Exploring substitutions in a minibinder against a DUF2703 protein

The target is the DUF2703 domain-containing protein from a Synergistaceae bacterium.

Target sequence: MKDIIIRHYLFDQIQCEPTHQTGSTLKKLCAQMAPKLAKLDIRLVFQEAVMETPNADNIRMMNRVTFSCPEEGLPERDLDEILGLQVTYEPCRTCSDKAGFPVSCRTVMVEDQGYQALPSGLIADAMLRFSFTVLSGGQTCDSHSCGGCCEGCHGSR

Starting minibinder sequence: NKKKKKKEEKKFYKRKFREFLKMPKTPESKELAEVLYADVISQEFDPEDRKELKALMKKVMKKL

Predicted starting complex, target first:
Amino acid sequence: MKDIIIRHYLFDQIQCEPTHQTGSTLKKLCAQMAPKLAKLDIRLVFQEAVMETPNADNIRMMNRVTFSCPEEGLPERDLDEILGLQVTYEPCRTCSDKAGFPVSCRTVMVEDQGYQALPSGLIADAMLRFSFTVLSGGQTCDSHSCGGCCEGCHGSR
Amino acid sequence: NKKKKKKEEKKFYKRKFREFLKMPKTPESKELAEVLYADVISQEFDPEDRKELKALMKKVMKKL
Repeated sequence: MKDIIIRHYLFDQIQCEPTHQTGSTLKKLCAQMAPKLAKLDIRLVFQEAVMETPNADNIRMMNRVTFSCPEEGLPERDLDEILGLQVTYEPCRTCSDKAGFPVSCRTVMVEDQGYQALPSGLIADAMLRFSFTVLSGGQTCDSHSCGGCCEGCHGSR
Repeated sequence: NKKKKKKEEKKFYKRKFREFLKMPKTPESKELAEVLYADVISQEFDPEDRKELKALMKKVMKKL
């Protein structure tokens, strides 16, 4: 049984709507996907990485979603890195209202559209790409070639 | 906004199913396509969007 560890980075002090929605979506996806992935000897382990005090250095980690698999020697990778997507930090009114001060939110860019609350399909895509990497014996493809079709994804043995 | 979010979700799932149509036929690709299928079933898509997504799922499952 190989563990895919999924971490969601958040602050207790400024859990705002996009972060809350992303966490809720992650929990639902993990629960829903777990039975099928278990047939492939994969266990999903969802963890909240709760950061204590926001500061200029760690605020950009808010709402970060990462994947790792220690058994395959796969260190933590961001969802955006897995998908080959750019990240921007945009002023975020909903999070600023909750925080009581101006906060920029981590925004994942897909074509011309930015997502702060990550869509279910985007998270599912990253999870499936990472699962292919695990099933291919830990070989990491570049983010562009990992749309479920990496050279080692078929796992023949 | 719920409507817009569902249209965006449909776009992501369609893109991913199309990627599976291009994948080699292996036990792993078949099982991972089934994972995606289970996710789609759990979503509350409009009836027309659900019909479209299920048609794509059928093509993928038949190919794999």

All structures and binding effects described here are computed predictions, and none has been measured.

1. What does E8Q/D39N do to the starting design? Binder E8, in helix 1, hydrogen-bonds to target Y115, while D39, in helix 2, lies against target L29 and M33. Prediction: the mutant binds more tightly and becomes the working design. Q8 now rests on Y115, N39 keeps the same neighbors, and binder E9 gains a hydrogen bond to target S120. Both substitutions remove a charge, which may make these side chains easier to bury against largely nonpolar ones.

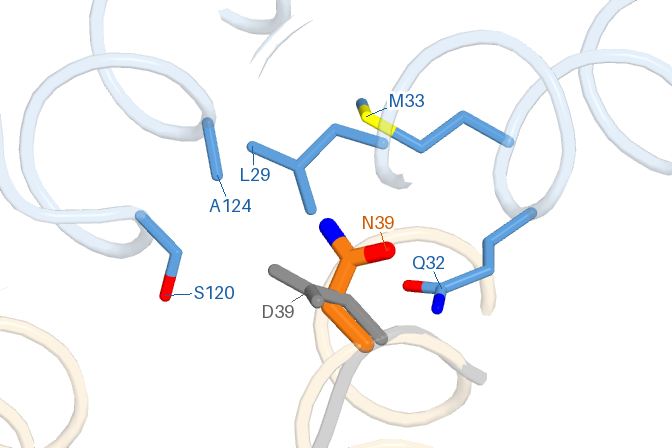
D39N near target L29, M33 and S120, with the old side chain gray, the new one orange and target residues blue. The close-ups each come from a single predicted structure, whose polar contacts are dashed; the discussion ignores those that don't recur across predictions.

2. How does K11M/E34P fare? Binder K11, in helix 1, has no lasting target contact, and E34, in helix 2, only grazes target K36. Prediction: it comes out far behind, and the working design stands. The model cannot place it reliably on the target. Proline lacks the backbone NH that a helix needs, so P34 probably distorts helix 2.

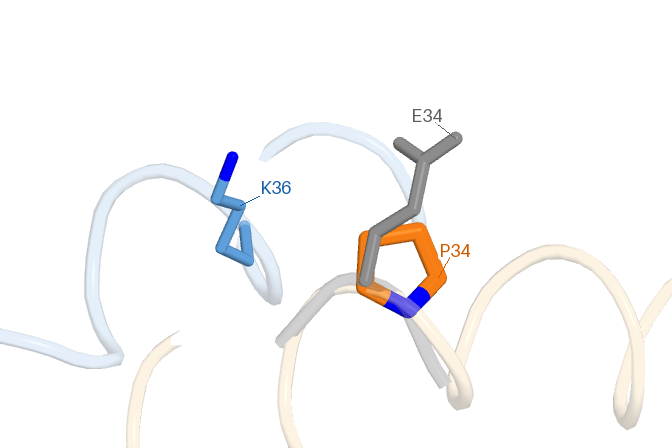
E34P beside target K36.

3. What follows from K16Y/E19D in helix 1? Binder K16 touches target D125 and L128 and forms a salt bridge with D125, while E19 forms one with target R129. Each also lies near a like charge. Prediction: binding is much weaker, with no dependable binding geometry. Tyrosine cannot supply the positive charge, and the shorter aspartate may not reach R129, so both bridges could be lost.

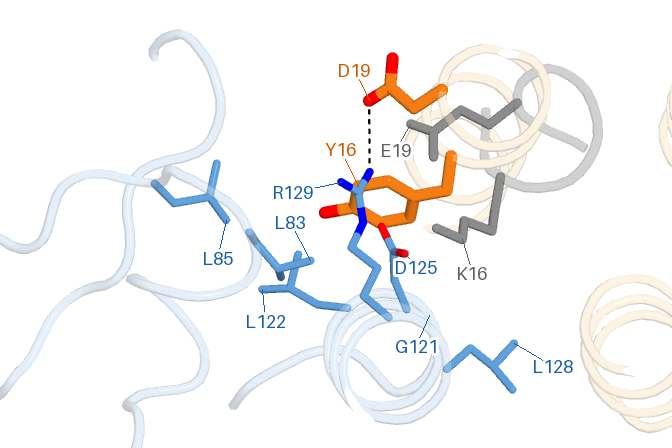
K16Y/E19D with target D125, L128 and R129.

4. What about K16R/L32A? Binder K16 pairs with target D125 near R129, and L32, in helix 2, sits against target L40, L128 and F132. Prediction: the mutant falls far behind, and its placement is uncertain. Arginine keeps the charge, so the likelier cause is alanine leaving a hollow in a hydrophobic patch, although the bulkier R16 could also contribute.

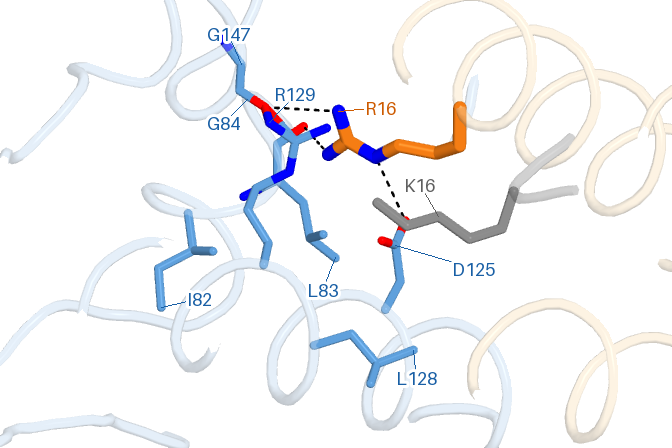
K16R near target D125, L128 and R129.

5. Where does F12I/M23Q lead? Binder F12, in helix 1, lies across target V110, Y115, P119, G121 and L122, and M23, in the following loop, touches target F132. Prediction: the mutant binds far more weakly. I12 retains only G121 and L122, and Q23 hardly reaches F132. Binder K5 gains contacts with target Q113 and Y115, but N39 and S42 lose target M33 and Q32. Isoleucine's branch close to the backbone may fit poorly here, or the polar glutamine may suit F132 less well.

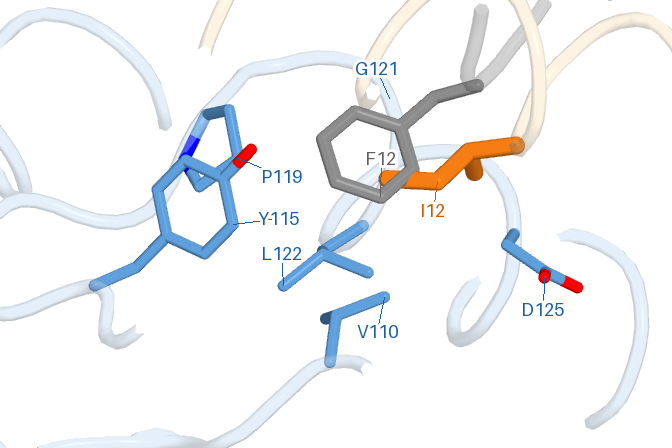
F12I among target V110, Y115, P119, G121 and L122.

6. How does Q8Y/L32M compare with the working design? Binder Q8 rests on target Y115, and L32 meets target L40, L128 and F132. Prediction: it comes out far behind, without a trustworthy bound arrangement. Tyrosine may crowd Y115, or flexible methionine may fill the patch less snugly than leucine. The pair leaves the cause open.

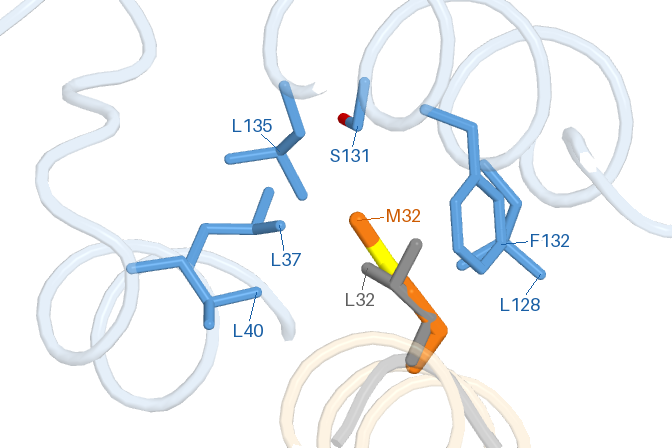
L32M near target L40, L128 and F132.

7. What is the effect of E9R/F12R? Binder E9, in helix 1, touches target P119 and S120 and hydrogen-bonds to S120 and to the backbone of S120 and G121. F12 covers the adjacent surface around target P119 and L122. Prediction: much weaker binding, with no clear placement. Arginine cannot accept hydrogen bonds as glutamate does, and at position 12 it would bring charge onto a nonpolar surface.

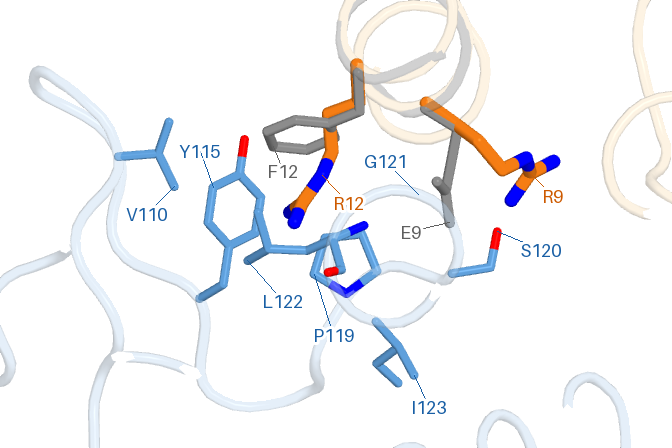
E9R/F12R laid onto the working design's pose, near target P119, S120, G121 and L122.

8. What happens with L32K/V35I in helix 2? Binder L32 contacts target L40, L128 and F132, and V35 nestles against target M33, K36, L37 and L128. Prediction: the mutant trails by a wide margin and finds no reliable position. Isoleucine adds just one carbon, whereas lysine would bury a charge among hydrophobic residues, making L32K the likelier cause.

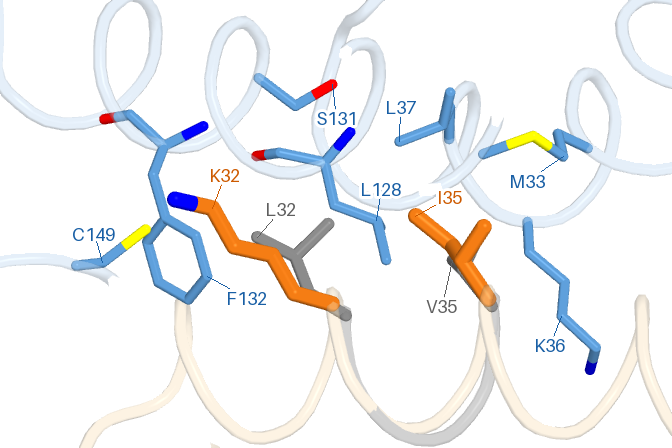
L32K/V35I laid onto the working design's pose, near target M33, L37, L128 and F132.

9. And E28Y/V35I? Binder E28, in helix 2, leans on target L135, while V35 touches target M33, K36, L37 and L128. Prediction: this mutant comes out ahead and becomes the working design. Both new residues keep their predecessors' partners, perhaps offering them more nonpolar surface. Target F132 gains binder T26 but loses F20 and M23; binder Y13 settles against target S120, and L32 leaves target L40. Since V35I is tolerated here, lysine looks more clearly responsible in mutant 8.

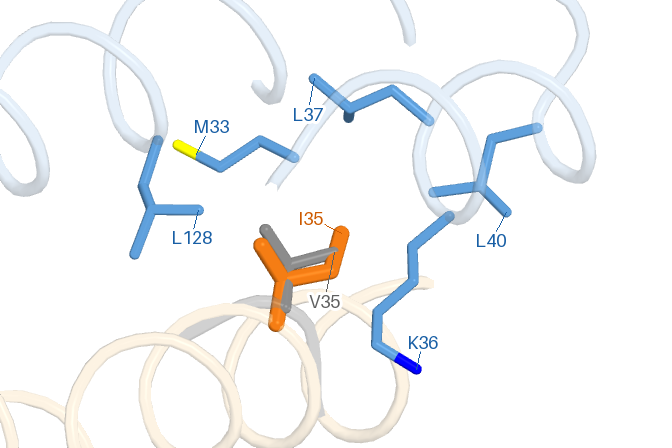
V35I among target M33, K36, L37 and L128.

10. What does E9F/Y28I bring? Binder E9 hydrogen-bonds to target S120 and G121, and Y28 lies on target L135. Prediction: the mutant binds much more weakly, and the model is unsure where it sits. Phenylalanine's ring cannot replace those hydrogen bonds, which plausibly anchor helix 1, though losing the ring at position 28 may matter too.

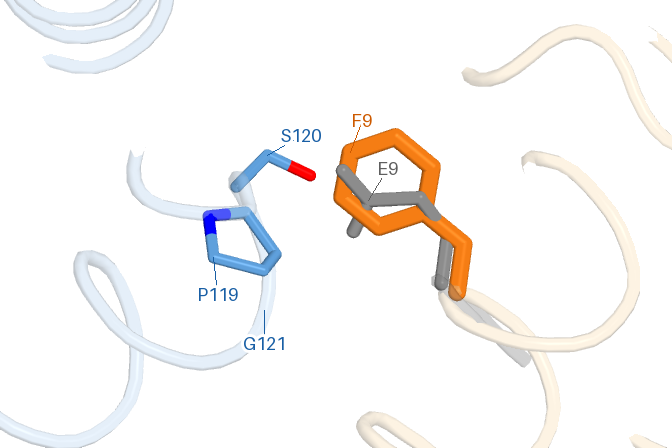
E9F laid onto the working design's pose, beside target P119, S120 and G121.

11. How does F12L/M23A turn out? Binder F12 spans target V110, Y115, P119, G121 and L122, and M23 now touches target H154. Prediction: the mutant binds more tightly and takes over as the working design. The binder shifts on the target. L12 keeps P119, G121 and L122, while A23 meets target G147. Binder F20 gains target C149, and Y28 gains target F132 and a hydrogen bond to the L135 backbone. The smaller side chains may allow a closer fit, though neither can be credited alone. L12 also gives up V110 and Y115, so that loss by itself is unlikely to explain mutant 5.

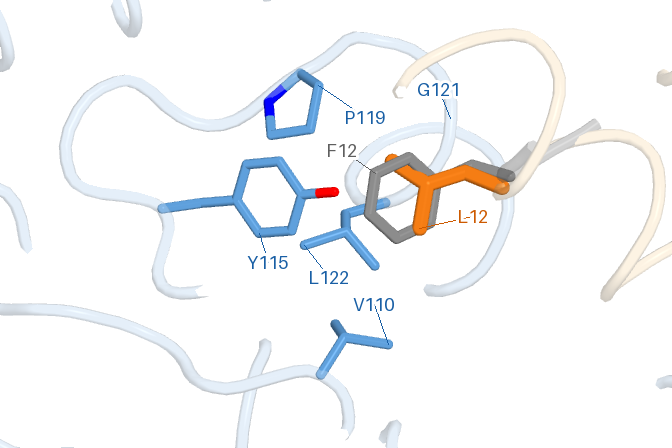
F12L among target V110, Y115, P119, G121 and L122.

12. What comes of S29L/N39D in helix 2? Binder S29 just brushes target G147, and N39 lies against target L29 and M33. Prediction: it finishes far behind the working design. Binder L29 only skims target F132. D39 loses M33 and hydrogen-bonds to target S120, while binder E9 loses its hold on S120, although Y13 gains a hydrogen bond to the target G121 backbone. The restored carboxylate may compete with E9, or the leucine may be too bulky.

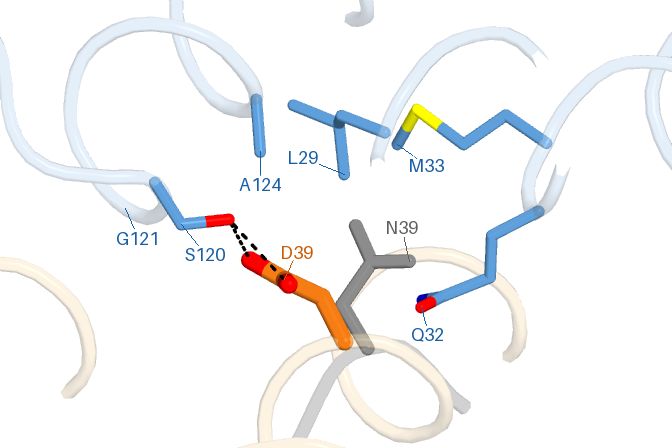
N39D near target L29, M33 and S120.

13. What if the pair is S29L/L64N? Binder S29 lightly touches target G147, and L64, at the binder's C-terminus, has no persistent target contact. Prediction: binding is far weaker, with no credible bound position. S29L is shared with mutant 12, suggesting little room at position 29, though L64N could affect the binder's own fold.

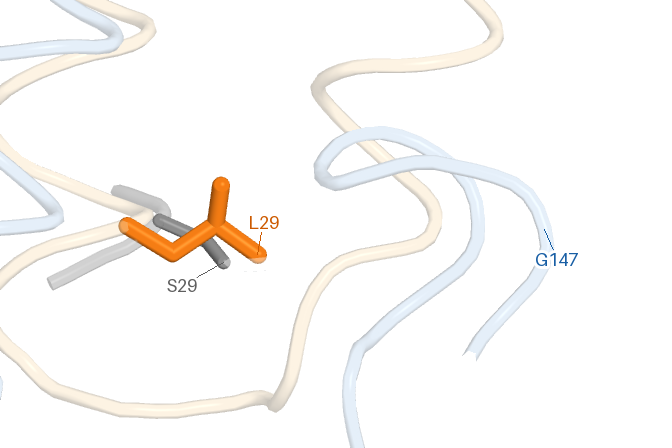
S29L beside target G147.

14. How does the target respond to F20Y/A23L? Binder F20, in helix 1, rests on target G147 and C149, and A23 also touches G147. Prediction: the mutant lands far behind and cannot be placed with confidence. Both substitutions add bulk, and the hydroxyl or the longer side chain may push away this closely fitted target loop.

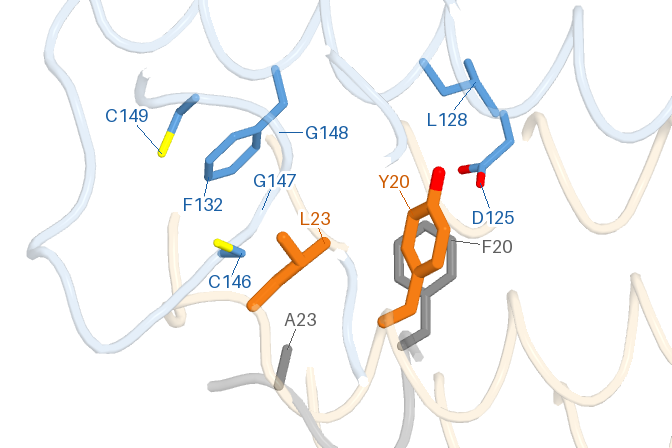
F20Y/A23L near target F132, G147 and C149.

15. What does Y28F/I35F change? Binder Y28 lies on target F132 and L135 and hydrogen-bonds to the L135 backbone, while I35 fits against target M33, K36, L37 and L128. Prediction: the mutant binds far more weakly, and its position is unresolved. F28 has no hydroxyl for hydrogen bonding, and a rigid ring may overfill the space at position 35.

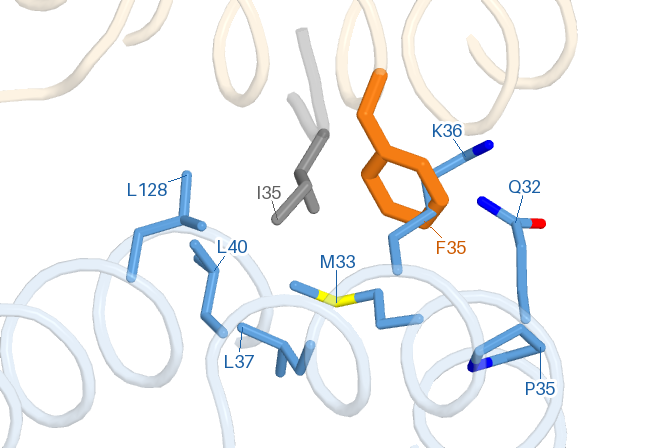
I35F laid onto the working design's pose, among target M33, K36, L37 and L128.

16. Where does I35Y/Q43L stand? Binder I35 occupies the patch around target M33 and L37, and Q43, in the loop after helix 2, hydrogen-bonds to target S120. Prediction: far behind, with no convincing placement. As in mutant 15, a ring at position 35 may be too large, and leucine cannot make the bond to S120.

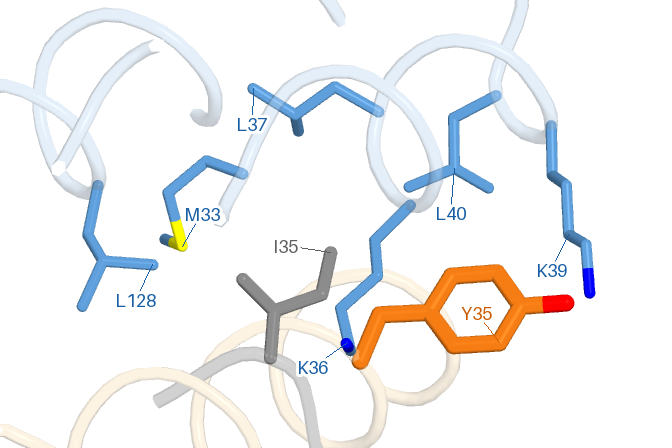
I35Y among target M33, K36, L37 and L128.

The best design overall is mutant 11, which carries E8Q/F12L/M23A/E28Y/V35I/D39N. It is predicted to bind far more tightly than the starting design, with a confidently modelled interface.

Final sequence: NKKKKKKQEKKLYKRKFREFLKAPKTPYSKELAEILYANVISQEFDPEDRKELKALMKKVMKKL

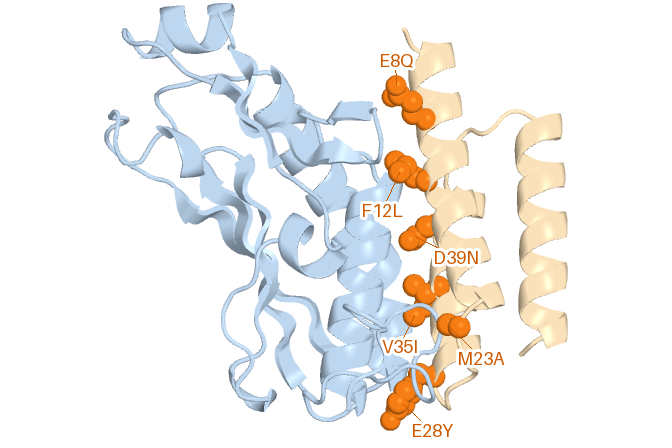
The final complex, with the target pale blue, the binder pale orange and side chains that differ from the start as orange spheres.

Because the substitutions come in pairs, preferences at single positions remain inferences. The predictions favor a hydrophobic center of moderately sized side chains: binder L32 against target L128, F132 and C149, and I35 against target M33, L37 and L128. Nearby, they favor tyrosine at binder position 28, meeting target F132 and L135, and leucine at 12, over target P119, G121 and L122. At the target loop around G147, they favor F20 with small residues at binder positions 23 and 29.

Around these, the favored designs keep binder E9, Y13 and Q43 hydrogen-bonded to target S120, and binder K16 and E19 paired with target D125 and R129. Neutral amides suit binder positions 8 and 39, beside target Y115 and M33 respectively. The predictions argue against proline within helix 2, positive charge at 12 or 32, aromatic rings at 35, added bulk against the G147 loop, and giving up the glutamate at 9.